Target: Methyltransferase type 11, from Bacillota

Target sequence: MRREFFNNLADRWDDLVPPGAASKLAEIVAGSGLRKGAHVLDVGCGTGLLVPFLLERAGERGTVTGVDFAAAMVQRAGAKAFGPNVRFVEADVAALPFEPGTFDAVFCNNVLPHLPDKPGALQELNRVLKPGGLLVICHTESREAVNRMHRHIGGPVGADLLPTVEELRQMLQDAGYSVLDLVDGADRFVVRAVKPGTTAPEKVRMYCSDVRRPG

Starting minibinder sequence: MKTERERLLDLAIEVVAAAQASGKSLEEILEELYDVLEASDDKEERIAYKLAVLALMGDFGPDAVVEEL

This is the structural model for those sequences.
């Protein structure tokens, strides 16, 4: 029974995460530009590792919604009782159960390589972000270390690779994001991007219909 | 009596615990675990070590590893 196996592993997961990873997550969230009062989506939330850092930044008026494909992870995260402004949902990133413009920010920690349709997933995340909303894609190890690890795991995971910087930048641009910052570092990989605000000049672009011709 | 799956989980947890207690850097630990994965012909050992590597990296892709079980 897969559920029993993952329930046992999920119970032990938080005790096994290295302290250095937690320190890097705190730095990434603190430097992200996440605002107080934000409604935040944590994609691939696992057992809720990122939630305390998100809550610290978003504050009492903010919310955190975690999604993960693995029911056992969602169940373990829910059992932690993070408080009334946190909830967890079993969901596939390809088809999120949220209305357009629900979230101020989306965090994808250790998720991107595992998405089989990265362009489609980035579009779905764009849909649920508010105009001006923030996307953070992050890993607490280098791009090379993540890919090396997945190749050694092999099997289906062996093809779950982080794209090159150039490929990811293009995917983000194609999905309607503006890239604010990209760190392809020796000890972390972090991308910050925004969904552009609503174009008020849509009425200015309709300018051709309102412009009186001279004369 | 533990089941085969319970023994796999125990092994994965023991590998992670030993690695964390070793005082070695994460890079050193991972390279040692990769050597075991490359050398092993034992399906159960490979699964346990894959789980240990995922846990140490904080990068858990449960569906892919579960499908091997």

All structures and binding outcomes described here are computed predictions, not laboratory measurements.

## Candidate 1: Q20M

Gln20, in the binder's first helix, only grazes target Leu16, Val17 and Pro18. Replacing it with methionine is predicted to weaken binding relative to the starting design, which remains the parent sequence. The variant cannot be placed reliably on the target, so its contacts offer no explanation.

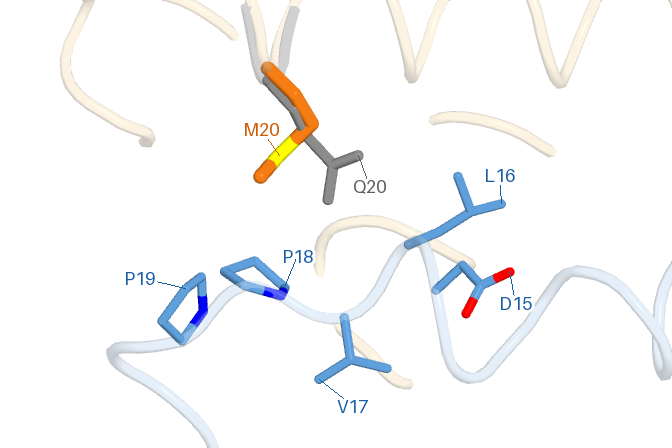
Q20M overlaid on the parent's pose near target Leu16, Val17 and Pro18, with the old side chain in gray, the new one in orange and target residues in blue. Only one of the repeated predictions is pictured each time, with dashes for its possible hydrogen bonds; the text counts only contacts that most of the models share.

## Candidate 2: D59L

Binder Asp59 lies in the loop between helices 3 and 4, where it hydrogen-bonds to target His114 and His150 and rests against Met149. Computed binding goes down with leucine, and the edit is dropped. The position of Leu59 is uncertain. Leucine is close to aspartate in shape, but its side chain forms no hydrogen bonds, so losing the links to the histidines is the likely cost.

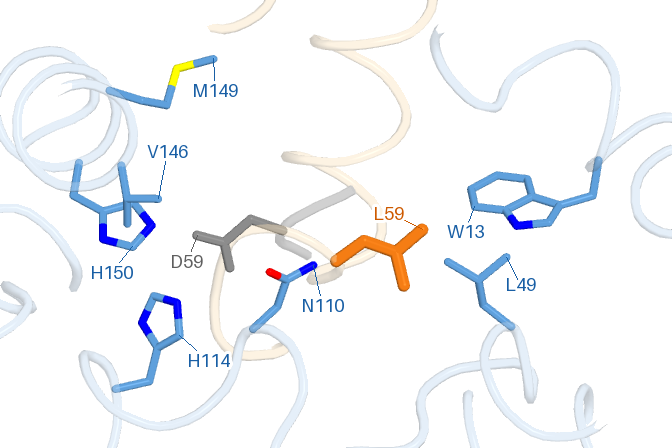
D59L with target residues including His114, Met149 and His150.

## Candidate 3: E31Q

In binder helix 2, Glu31 forms a salt bridge with target Arg148. The change to glutamine is predicted to destabilize the complex and is not kept. No dependable structure emerges. Because glutamine keeps roughly the size of glutamate while removing its charge, the result suggests that attraction to the arginine matters.

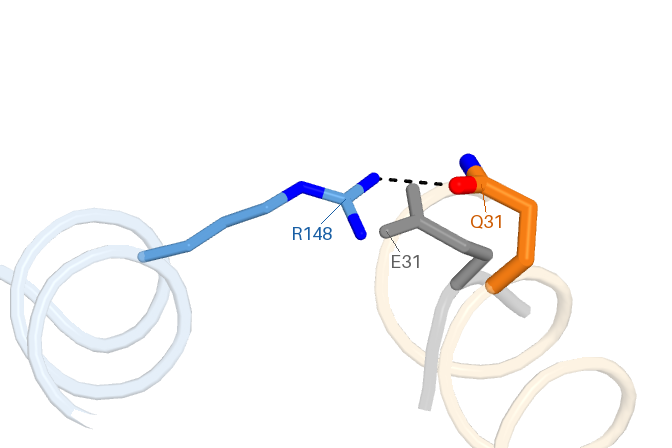
E31Q beside target Arg148.

## Candidate 4: V16M

Val16 of binder helix 1 sits against target Leu16. Methionine here is predicted to diminish binding, so valine stays. How this variant would sit on the target is unclear. A long, flexible side chain may suit this hydrophobic contact less well than a compact one.

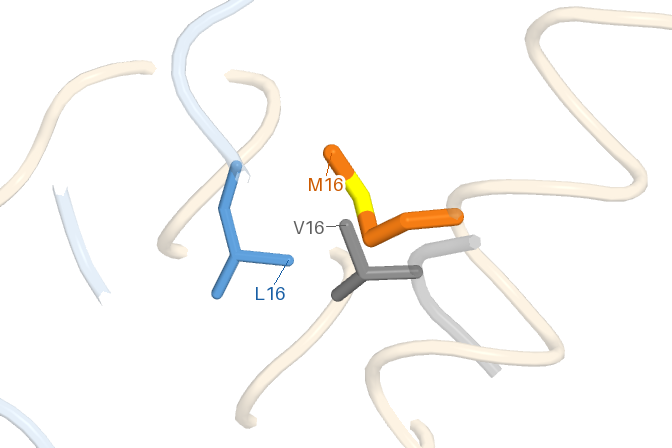
V16M next to target Leu16.

## Candidate 5: F60K

Phe60, in the binder loop after helix 3, touches a hydrophobic group of target residues: Phe6, Leu9, Trp13 and Met73. Exchanging it for lysine is predicted to strengthen binding, and this candidate becomes the parent sequence.

Lys60 takes different partners. Its side chain hydrogen-bonds to the backbone of target Gly44 and Asn109, it lies against Asn110 and Val111, and its own backbone bonds to that of Asn110. Lysine's amine, on a long flexible stem, is well suited to reaching backbone carbonyls. That gain probably outweighs the loss of the aromatic contacts, along with the bond from binder Glu38 to target His152 and the contact of binder Asp63 with target Phe69.

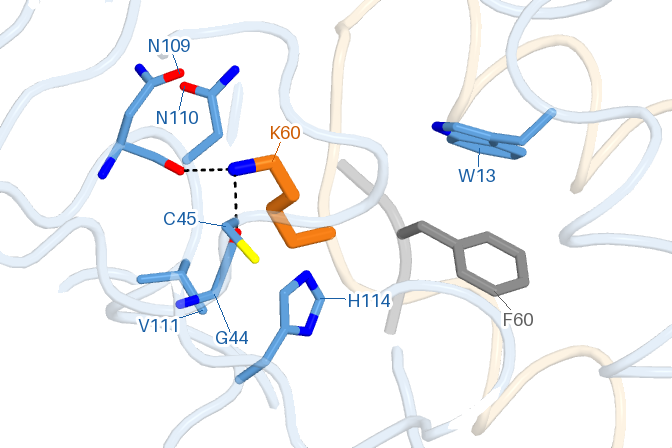
F60K among target Trp13, Gly44, Asn109, Asn110 and Val111.

## Candidate 6: Y34R

Tyr34 on binder helix 2 lies against a target helix at Arg148, Met149 and His152. With arginine in its place, computed binding goes down sharply, and the parent sequence keeps its tyrosine. The modelled complex is too uncertain to supply new contacts. Losing the aromatic ring is a plausible cause, perhaps compounded by a positive charge near target Arg148.

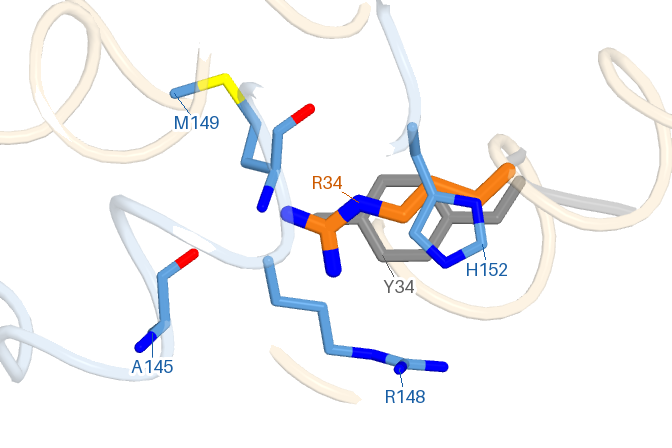
Y34R superimposed on the parent's pose, with target Ala145, Arg148, Met149 and His152.

## Candidate 7: A12E

Ala12 in binder helix 1 makes only marginal contact with target Leu16. Glutamate at this position is predicted to destabilize the complex severely and is discarded. There is no trustworthy structure to inspect, but target Leu9, Trp13 and Leu16 make the neighborhood hydrophobic. A larger, charged side chain may find neither room nor a partner there.

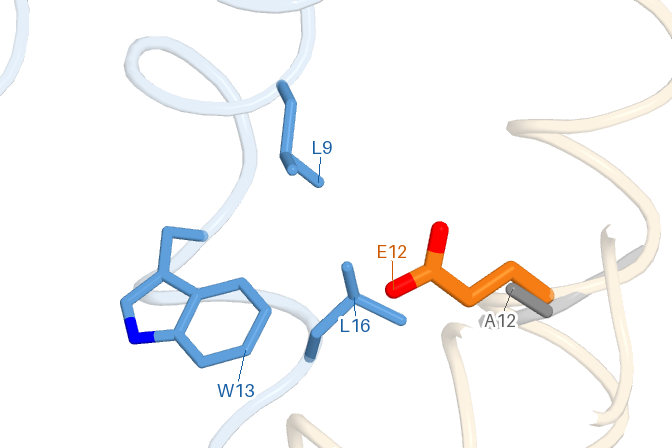
A12E overlaid on the parent's pose near target Leu9, Trp13 and Leu16.

## Candidate 8: V53I

Val53, on binder helix 3, contacts target Met149. Lengthening it to isoleucine is predicted to stabilize the complex, and V53I joins F60K in the parent sequence.

Ile53 keeps the contact with target Met149 and also reaches Ile153. The extra carbon probably fills out the hydrophobic packing while preserving valine's branched shape. The predicted gain comes even though binder Arg5 now lies close to the like charge of target Arg2.

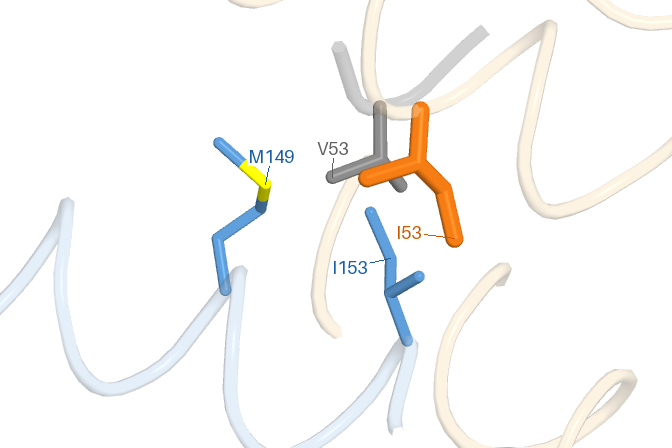
V53I facing target Met149 and Ile153.

## Candidate 9: D63G

In the current parent, Asp63 near the start of binder helix 4 rests against target Phe6. Reducing it to glycine is predicted to boost binding, so the parent sequence now carries F60K+V53I+D63G.

Gly63 hardly reaches target Phe6, but contacts form elsewhere: binder Leu51 meets target Leu9, binder Ala55 meets target Val17, and the backbone bond between binder Lys60 and target Asn110 reappears. Binder Arg5 also no longer crowds target Arg2. Removing a carboxylate from beside an aromatic ring may let the whole binder settle more favorably.

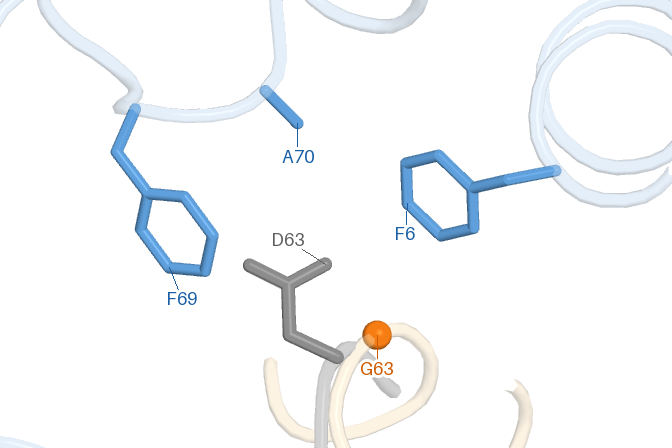
D63G with target Phe6, Phe69 and Ala70.

## Candidate 10: R5E

Arg5, early in binder helix 1, leans on target Met1 and Phe5. Reversing its charge with glutamate is predicted to weaken binding greatly, and the edit is rejected.

Glu5 still touches target Phe5 but not Met1. Binder Leu9 and Leu51 lose target Phe5, and binder Ile13 loses target Arg12. New contacts, including a salt bridge from binder Lys60 to target Asp42, do not compensate. Arginine's long side chain may help seat helix 1 against the target's N-terminal helix.

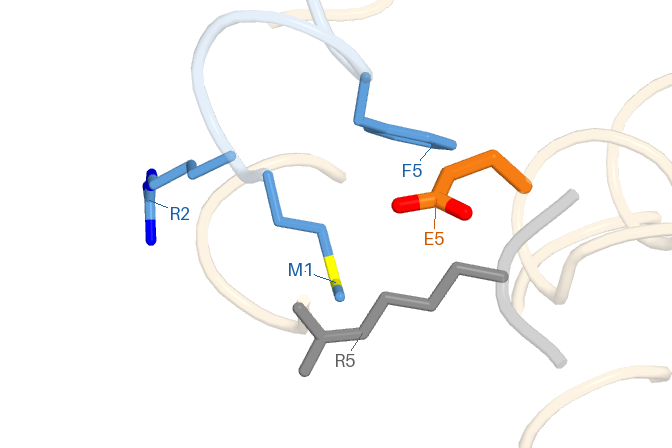
R5E near target Met1, Arg2 and Phe5.

## Candidate 11: E67V

Glu67 in binder helix 4 uses its backbone to hydrogen-bond to target Arg2. Computed binding goes down steeply with valine, leaving the parent sequence unchanged.

Val67 keeps that bond, and the loss of contact between binder Lys60 and target Gly44 hardly explains so large an effect. Valine's poor helix propensity may contribute, as may removing a negative charge near target Arg2, the salt-bridge partner of Glu67 in the starting design.

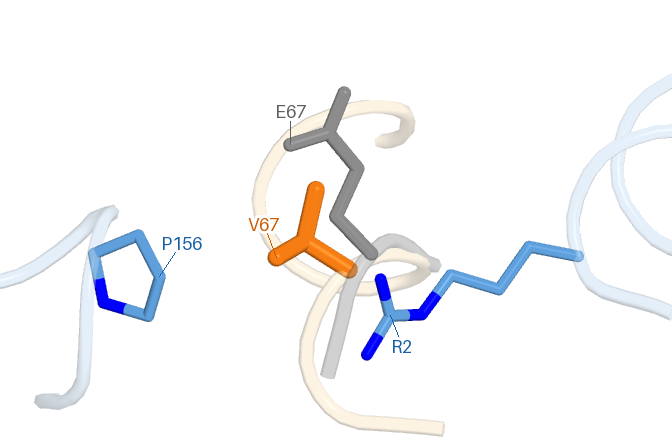
E67V with target Arg2 and Pro156.

## Candidate 12: K50V

Lys50 of binder helix 3 lies along target Ile153 and hydrogen-bonds to its backbone. Substituting valine is predicted to diminish binding substantially, so lysine is retained.

Val50 still touches target Ile153 but cannot supply the hydrogen bond. Binder Ile53 also loses Ile153, and helix 1 gives up contacts with target Phe5 and Arg12, although the binder's loop gains polar ones. The lysine's bond probably helps hold helix 3 in position.

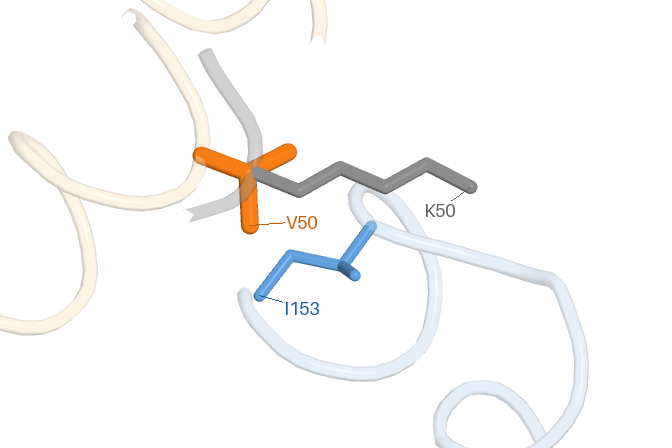
K50V beside target Ile153.

## Candidate 13: A55I

Ala55 on binder helix 3 nestles among target Trp13, Leu16 and Val17. Enlarging it to isoleucine is predicted to destabilize the complex markedly, and the edit is not carried forward.

Ile55 touches only target Leu16. Binder Leu8 and Leu9 lose target Phe5, and binder Val16 loses target Leu16. The site appears to have little spare room, so added bulk may push the surfaces apart even though it is hydrophobic.

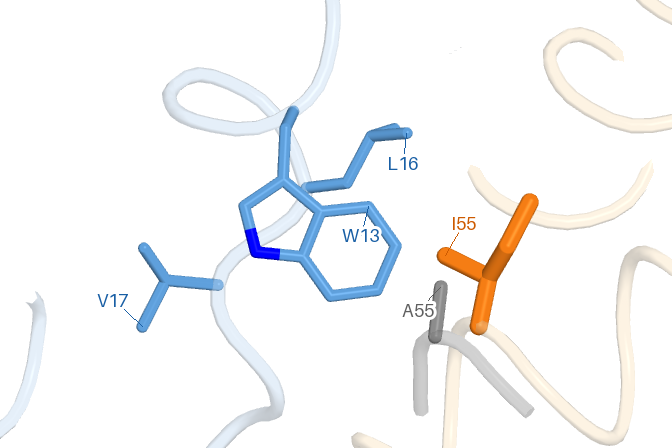
A55I among target Trp13, Leu16 and Val17.

## Candidate 14: G61H

Gly61, in the binder loop before helix 4, makes a backbone hydrogen bond to target His114. Histidine leaves computed binding about the same, and the parent sequence stands.

His61 trades that bond for packing against target Phe69 and His114. Binder Pro62 gains target Leu9 and Met73, while other contacts disappear, including the packing of binder Asp59 against target His150. Gains and losses seem to cancel.

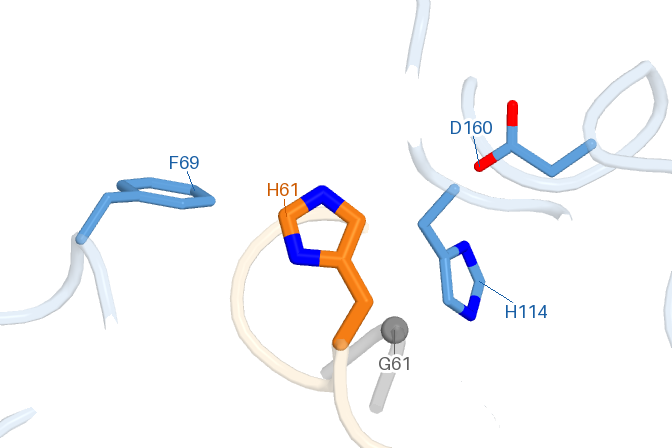
G61H with target Phe69, His114 and Asp160.

## Candidate 15: Y34S

Tyr34 of binder helix 2 now contacts target Met149 and His152. Shortening it to serine is predicted to weaken binding by a wide margin, so tyrosine stays.

Ser34 touches the same residues, but binder Leu26, Leu51 and Leu54 lose target Glu141, Leu9 and Met149, respectively. A new contact from binder Leu37 to target Ile153 does not make up for it. Taken with Y34R, this suggests that the broad ring provides support that neither a small polar nor a long charged side chain replaces.

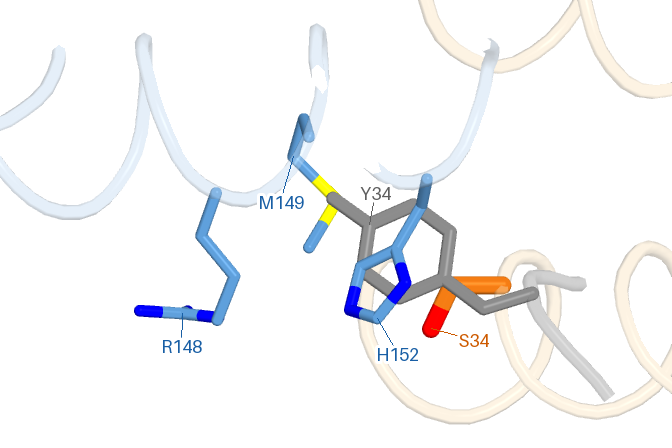
Y34S facing target Arg148, Met149 and His152.

## Candidate 16: G61Y

This edit puts tyrosine at binder Gly61, the loop residue whose backbone bonds to target His114. Predicted binding is essentially unchanged, and glycine is kept.

Like histidine, Tyr61 rests against target Phe69 and His114. Binder Val16 gains target Pro18 and binder Pro62 gains target Leu9, but the loop loses contacts, including the backbone bond from Lys60 to target Asn110. A ring here apparently adds about as much as it costs its neighbors.

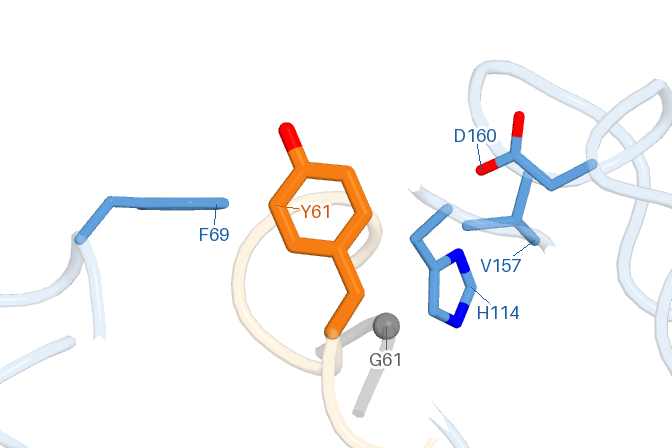
G61Y near target Phe69, His114, Val157 and Asp160.

## Candidate 17: D59S

Binder loop residue Asp59 hydrogen-bonds to target His114 and His150 and fits against both of them and Met149. Computed binding goes down heavily with serine, and the edit is dropped.

Ser59 makes only a backbone hydrogen bond to target Trp13. Binder Lys60 gains a salt bridge with target Asp42, but binder Leu8 and Leu51 lose target Phe5. Serine is polar, yet short and uncharged. Together with D59L, the result suggests that the histidines call for aspartate's carboxylate.

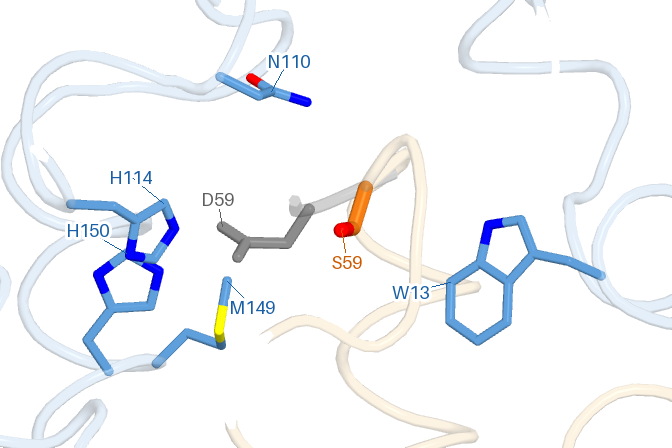
D59S with target Trp13, Asn110, His114, Met149 and His150.

## Final design

The best design is candidate 9, F60K+V53I+D63G. It is predicted to bind far more strongly than the starting design, and its interface is modelled with confidence.

Final sequence: MKTERERLLDLAIEVVAAAQASGKSLEEILEELYDVLEASDDKEERIAYKLAILALMGDKGPGAVVEEL

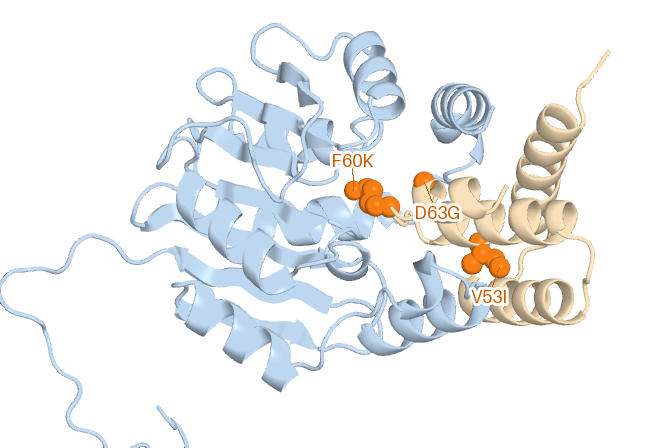
The whole final complex, with the target in pale blue, the binder in pale orange and the side chains that differ from the start as orange spheres.

## What the predictions favor

The predictions favor a polar binder loop, with Asp59 bonding to target His114 and His150 and Lys60 reaching the target backbone at Gly44 and Asn109. Nearby, binder position 61 tolerates histidine or tyrosine without benefit, and position 63 does better as glycine than as aspartate.

Along the target helix from Arg148 to Ile153, the preferred binder residues are an acidic Glu31, an aromatic Tyr34, a hydrogen-bonding Lys50 and a hydrophobic Ile53. Facing the target's N-terminal region, the predictions favor small side chains at binder Ala12 and Ala55, a compact Val16, and keeping Arg5, Gln20 and Glu67.

The edits to avoid are those that add bulk near target Trp13 and Leu16, remove the ring at binder position 34, reverse the charge at 5, or neutralize 31, 50, 59 or 67.